The target is an anti-sigma factor antagonist from Streptomycetaceae: MSPRHGTHFENTSVPAPLLRITTTTIRDTAQILHLHGEVDHDQRRPLESALERAVAERPPLLVVDLAGLTFCDSTCLNALLRARIAACAAGIPLVLAAPPAQTCRLLEITGADDVLTIHDSVRAALAGTEPRVG

The starting binder is: MTYREVEEALERRGDPELAALLREARRRAVRIYREHRDFRESREQFEDLILALFIIAVERERRRQ

Predicted structure:
Amino acid sequence: MSPRHGTHFENTSVPAPLLRITTTTIRDTAQILHLHGEVDHDQRRPLESALERAVAERPPLLVVDLAGLTFCDSTCLNALLRARIAACAAGIPLVLAAPPAQTCRLLEITGADDVLTIHDSVRAALAGTEPRVG
Amino acid sequence: MTYREVEEALERRGDPELAALLREARRRAVRIYREHRDFRESREQFEDLILALFIIAVERERRRQ
């Protein structure tokens, strides 16, 4: 029993994290980080750590799948921009995929869409990394 | 890296070009909050926006050179 009388949803029971990150690896092609949920300043460390680990694995392409991301703020944007810098330094192309409307608006307002490569879907991101032979 | 850490690093290095870009990023952040009030409801730290805009500005400057 805790001082949560009248509110049983608080205290010692830690709720599921707001952000869930899963990974899909396509051998010799790409690593895809799937973001689900919300990113605010409390989710900075989990997001940054996942991005750092993905870059450290040096995939041929790193895709950050934003389709499941219900909230992205400037903390989220900052982490993505820093990951792009790290990926570039390591010679790894990093692209974003499927940003929801809220995230698209943030990218447009800040001009981040000028420096980050964005695809409408993971499928488009995977197709867009293949060389074109004329 | 926080806004204060970036500001301190720029002060230590004395890089006027980067300092100017950081000042521009701050002005842009103020304009964004003024022009897009629904964006402000996101609870985001103003400093994170400044840093994001700074990174964008630095990348744009690098591409021009």

The site is mostly helical. The binder's third helix lies along it, with L49 against target S74, A52 against target L77, and I55 and I56 against target L81. Binder I32 and F39 cover target I109 and L106, and salt bridges reach target R44, R84, R105 and D114. Every complex here is a model, and every outcome is computed from it, not measured. Each design is compared with its parent, the best sequence up to that point.

The first design, P16→R, E41→Y and S42→D, ranks level with the parent. None of these positions keeps up a contact with the target before or after, so the starting sequence stays.

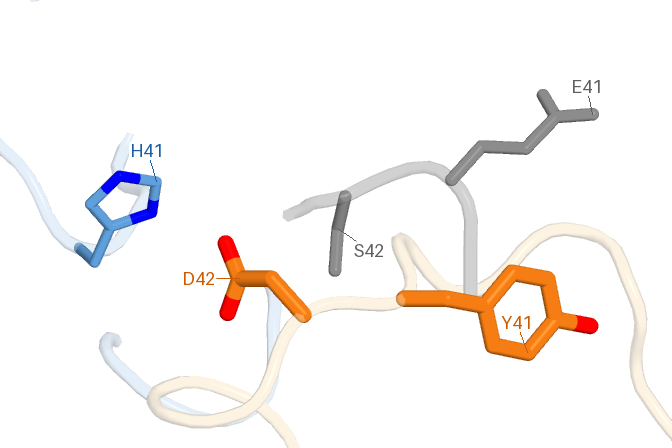
E41→Y and S42→D near target H41, with the old binder overlaid on the new pose, old side chains gray, new ones orange and target residues blue. In every panel, a dashed line is a polar contact in that particular model; the description keeps to bonds found in a majority of the models.

I56→F with R60→Q and R63→K is predicted to bind far more weakly. In the parent, I56 nestles among target L81, T110, G111, A112 and V115, while both arginines engage target D114. The variant cannot be placed reliably, so crowding by the ring and loss of the arginine contacts are only possible explanations.

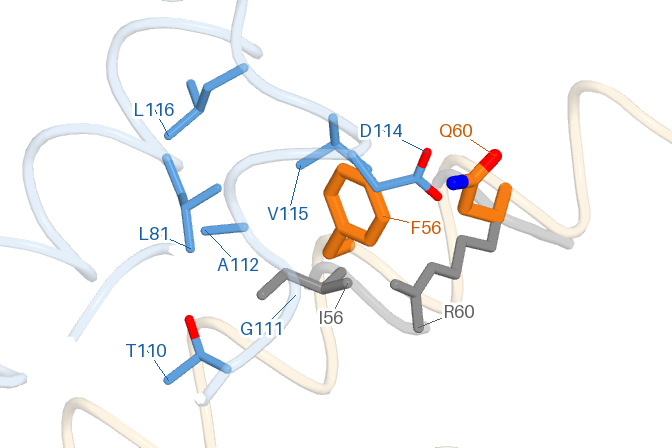
I56→F and R60→Q laid onto the parent's pose, with target L81, T110, D114 and V115.

D38→K, L51→R and E59→N together rank lower. Loop residue 38 trades its salt bridge to target R105 for a like-charge pairing, R51 approaches target R44, and N59 gives up the bridge to target R84. Added positive charge probably suits this arginine-rich surface poorly.

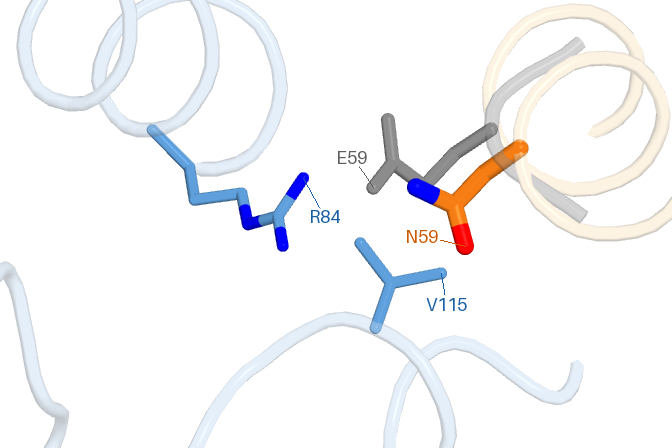
E59→N beside target R84 and V115.

Combining D38→K with R60→F and R62→Y comes out far behind in the prediction. The salt bridges to target R105 and D114 both go, as does the hydrogen bond from binder H36 to target R105. F60 only grazes target D114 and position 62 stays off the interface, so the lost polar contacts are the likely cost.

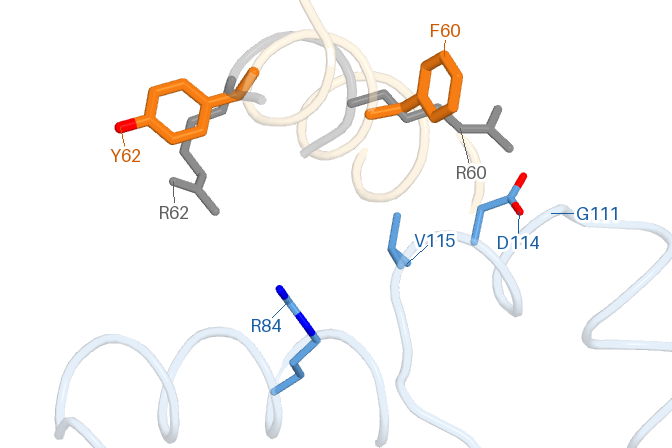
R60→F and R62→Y with target R84, D114 and V115.

E11→R, Q45→S and A52→S are predicted to be helpful as a set. On the third helix, S45 hydrogen-bonds to target D73, where glutamine only brushed target S74. S52 keeps alanine's contact with target L77 and adds a hydrogen bond to the backbone of target N78. Position 11 is away from the interface. Small hydroxyl groups seem to supply polar contacts without crowding, and this design becomes the parent.

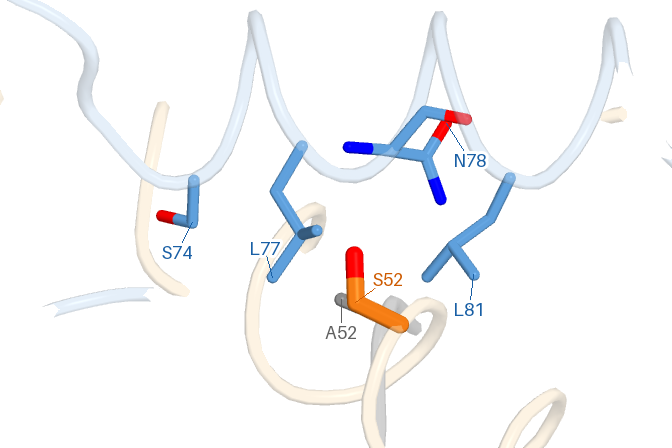
A52→S among target S74, L77, N78 and L81.

The design with L49→Y, L53→F and R60→Q ranks much worse. Y49 extends to target L106 and F53 stays against target T110, but Q60 reduces the salt bridge with target D114 to a neutral hydrogen bond. Binder R28 and S52 also lose hydrogen bonds to the target backbone, perhaps because the rings disturb the fit.

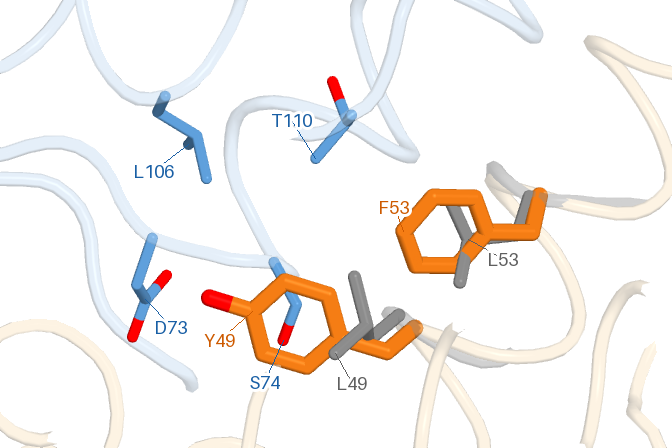
L49→Y and L53→F with target S74, L106 and T110.

F39→L, E44→I and E59→G are predicted to bind much more weakly. L39 keeps target L106 but leaves I109, and position 44 moves from target H41 to D73 and S74. G59 abandons target R84 and V115 altogether. Glycine may also loosen the helix, though the three effects cannot be separated.

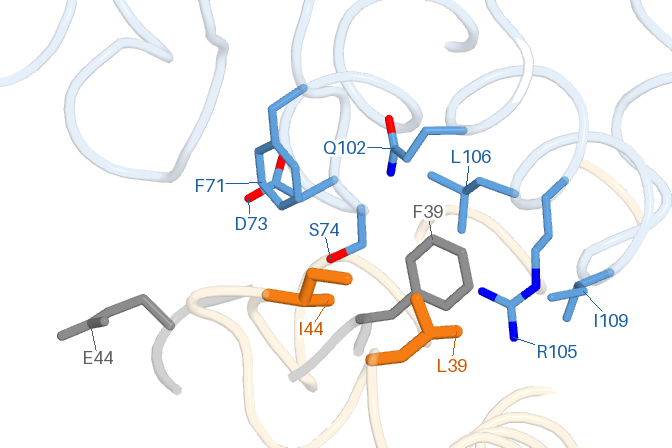
F39→L and E44→I with target D73, S74, L106 and I109.

With D48→Q, L51→F and E59→Q, the ranking is essentially unchanged. The salt bridges to target R44 and R84 disappear, yet Q48 still lies against target S74, T75 and N78, and Q59 against target V115. Position 51 remains marginal. Neither bridge looks essential, although a new one from binder R63 to target D114 may compensate.

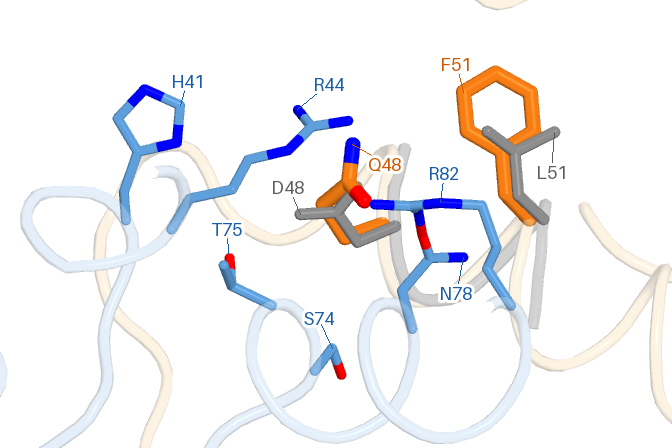
D48→Q and L51→F with target R44, T75 and N78.

R37→P, S45→K and D48→A are predicted to be harmless, with no gain either. K45 forms salt bridges with target D40 and D73, while A48 rests on target S74 and T75 without the aspartate's polar contacts. Position 37 touches no target residue. Gains and losses may cancel, and the parent stays.

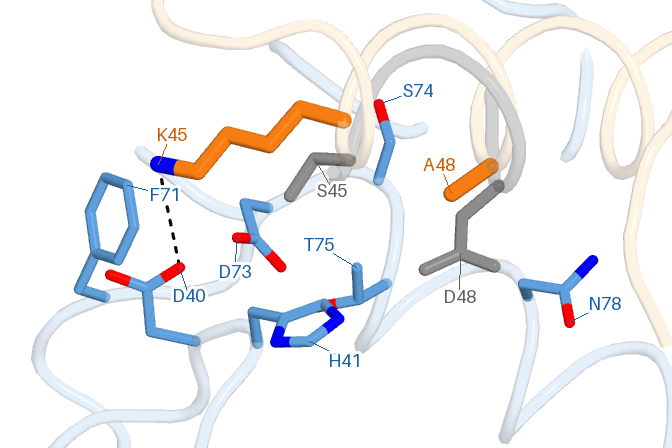
D48→A and S45→K with target D40, D73, S74 and T75.

M1→Q with F39→W and L49→F ranks lower. Q1 hydrogen-bonds to target R82, the tryptophan adds target R105 to the loop's contacts, and F49 reaches target T110. These added contacts do not explain the drop, though the larger rings may fit less comfortably.

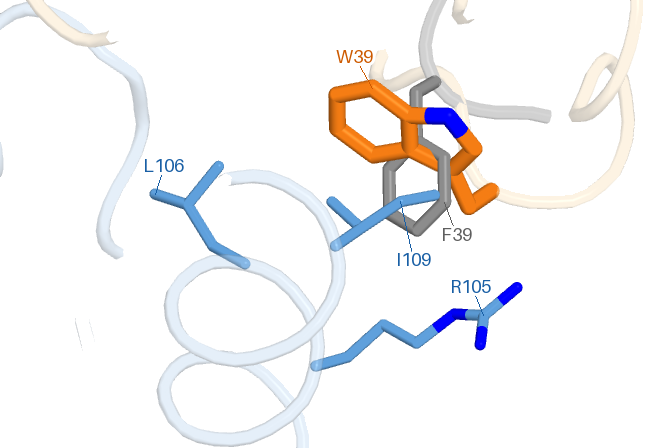
F39→W with target R105, L106 and I109, the old binder overlaid on the new pose.

E44→N, I56→Y and R60→S rank far below the parent. The model finds no dependable placement, so the new contacts are unknown. This again combines an aromatic ring at the enclosed position 56 with removal of the arginine that pairs with target D114, and either could be responsible.

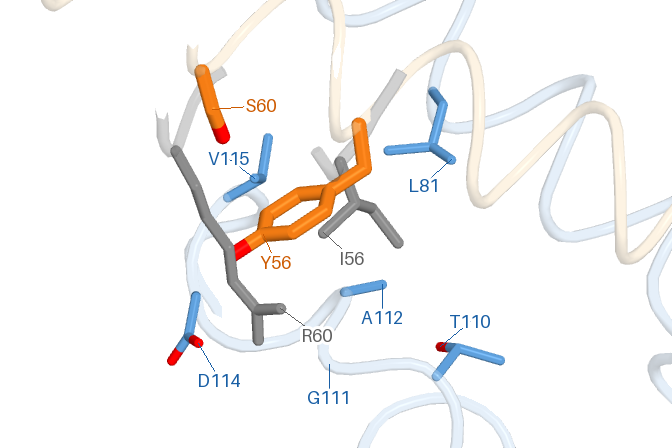
I56→Y and R60→S with target L81, T110, D114 and V115.

The prediction puts L51→R, I55→D and R63→Y well behind. Isoleucine 55 covered target L81 and I85, whereas aspartate keeps only I85 and brings a charge to a hydrophobic patch. R51 sits near the like charge of target R82, and Y63 hydrogen-bonds to target R84 in place of the D114 backbone. The first two changes are plausible liabilities.

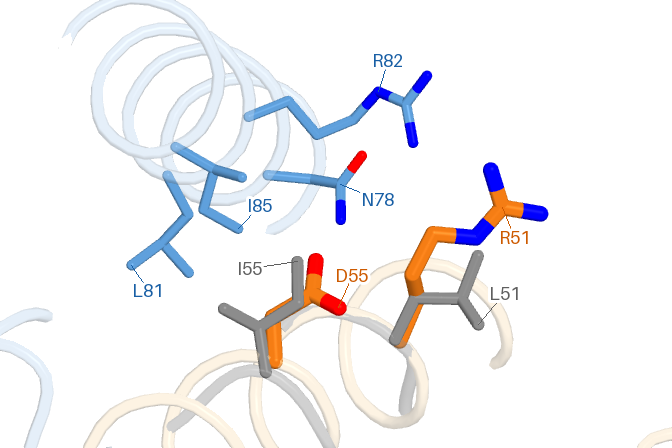
I55→D and L51→R with target L81, R82 and I85.

F39→R, S52→H and R63→Q are predicted to be very harmful. R39 leaves the hydrophobic target residues L106 and I109, and Q63 exchanges its hydrogen bond to target D114 for contact with V115. H52 moves off target L77 toward S74 and T75, and the whole binder shifts. Histidine may be too large for the space serine occupied.

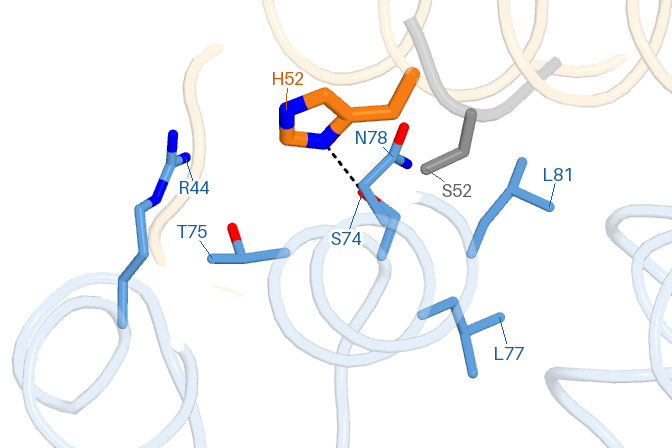
S52→H with target S74, T75, L77 and N78.

F39→L, D48→A and L49→M are predicted to bind more tightly. M49 keeps target S74 and reaches T110, A48 sheds the salt bridge to target R44, and L39 only skims target I109. Binder S52 gains a further hydrogen bond to target N78. Flexible methionine may fill this space better than a ring, particularly beside a small residue at 48, but no substitution is isolated. All three carry forward into the new parent.

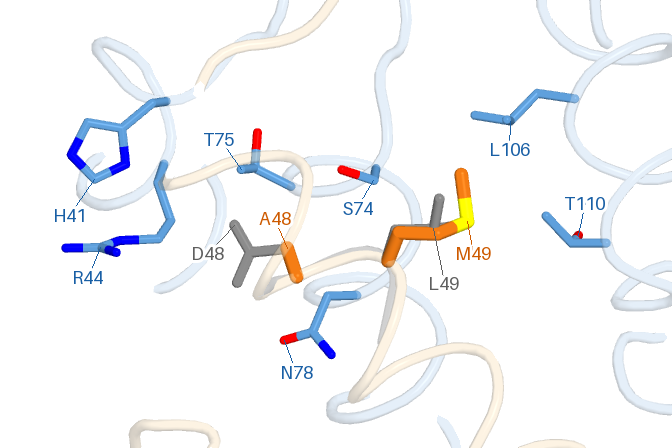
D48→A and L49→M with target R44, S74, T75 and T110.

E41→T, L53→F and I55→P rank far lower. Position 41 remains out of contact and F53 still meets target T110, but P55 loses target L81 and I85. Binder S52 and I56 also give up contacts, which suggests that proline distorts the helix, that the ring displaces it, or both.

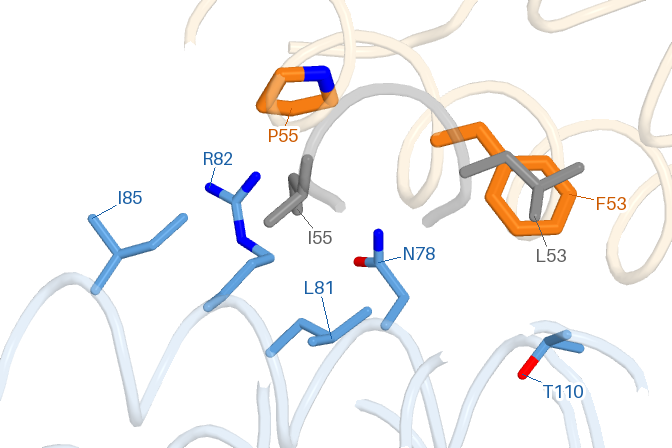
I55→P and L53→F with target L81, I85 and T110.

A48→L, L53→F and I55→Q also rank much worse. L48 turns from target S74 and T75 toward N78 and R82, Q55 loses target L81, and F53 now touches that leucine. Binder M49 and I56 both come away from target T110. The central hydrophobic fit appears to be disrupted.

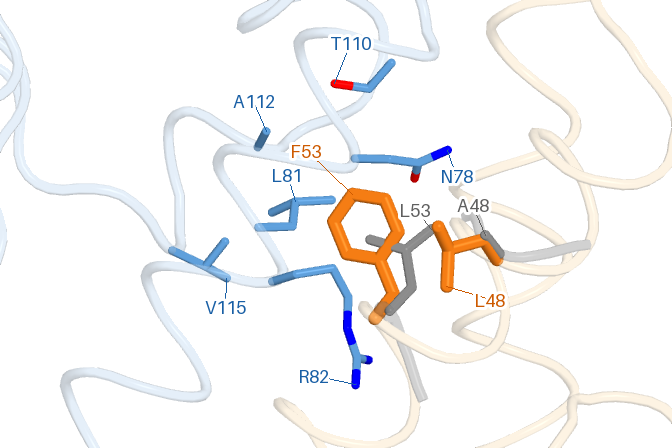
A48→L and L53→F with target N78, L81, R82 and T110, the old binder overlaid on the new pose.

R40→P, R43→E and L51→M leave the prediction about where it was. Loop residue P40 picks up target F71, position 43 has no target partner, and M51 grazes target N78 as leucine did. These look like tolerant edge positions, and the parent is kept.

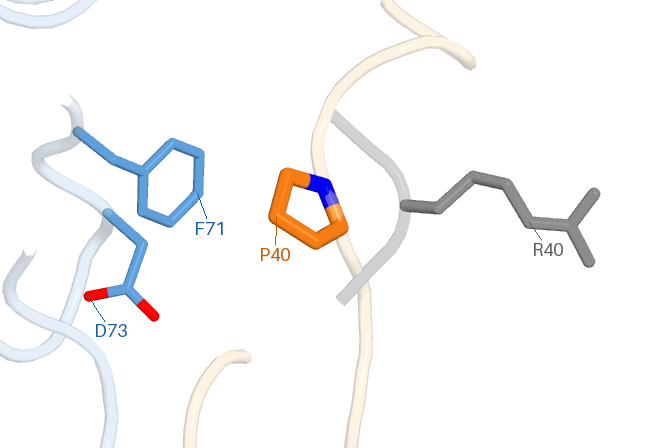
R40→P beside target F71 and D73.

Y33→S, F46→T and A48→N are predicted to bind more weakly. N48 adds a hydrogen bond to target T75, and the two aromatics had only slight contact with target S74. The interface therefore explains little, and the rings may instead have supported the binder's own fold.

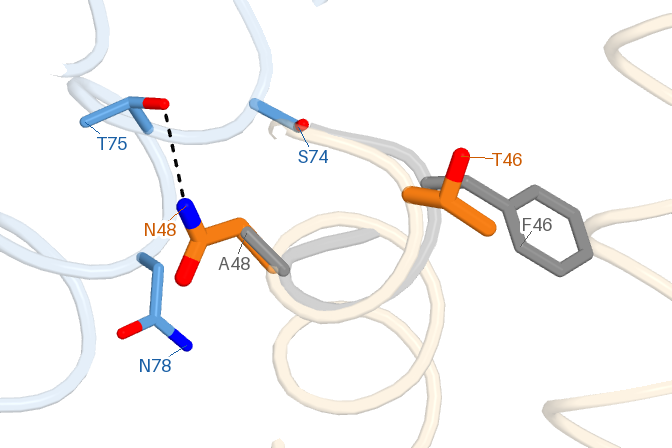
A48→N and F46→T with target S74, T75 and N78.

The best design overall carries E11→R, F39→L, Q45→S, D48→A, L49→M and A52→S. It ranks higher than the start, and its interface is modelled with confidence: MTYREVEEALRRRGDPELAALLREARRRAVRIYREHRDLRESRESFEAMILSLFIIAVERERRRQ

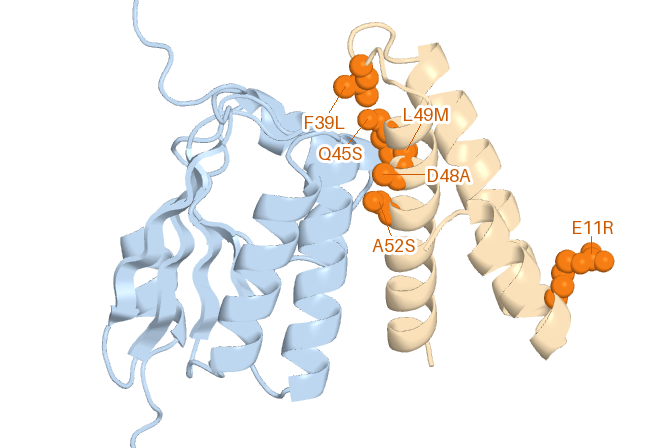
The final complex, target pale blue and binder pale orange, with side chains that differ from the start as orange spheres.

For this target, the predictions favor a helix with aliphatic side chains at its center: I55 over target L81 and I85, I56 between target L81, T110 and V115, and L53 and M49 against target T110. They favor a small residue at 52, where serine hydrogen-bonds to target N78, and accept alanine at 48. Around this core, the best design keeps binder I32 on target I109, R28 bonded to the target T110 backbone, D38 and H36 paired with target R105, and R60 and R63 with target D114. The salt bridges to target R44 and R84 appear dispensable.

The predictions disfavor aromatic rings at binder positions 49, 53 and 56, histidine at 52, polar residues or proline at 55, positive charge at 38, 39 or 51, and any tested replacement of R60. Since substitutions always came in groups, these are patterns across designs, and each single-residue preference remains an inference.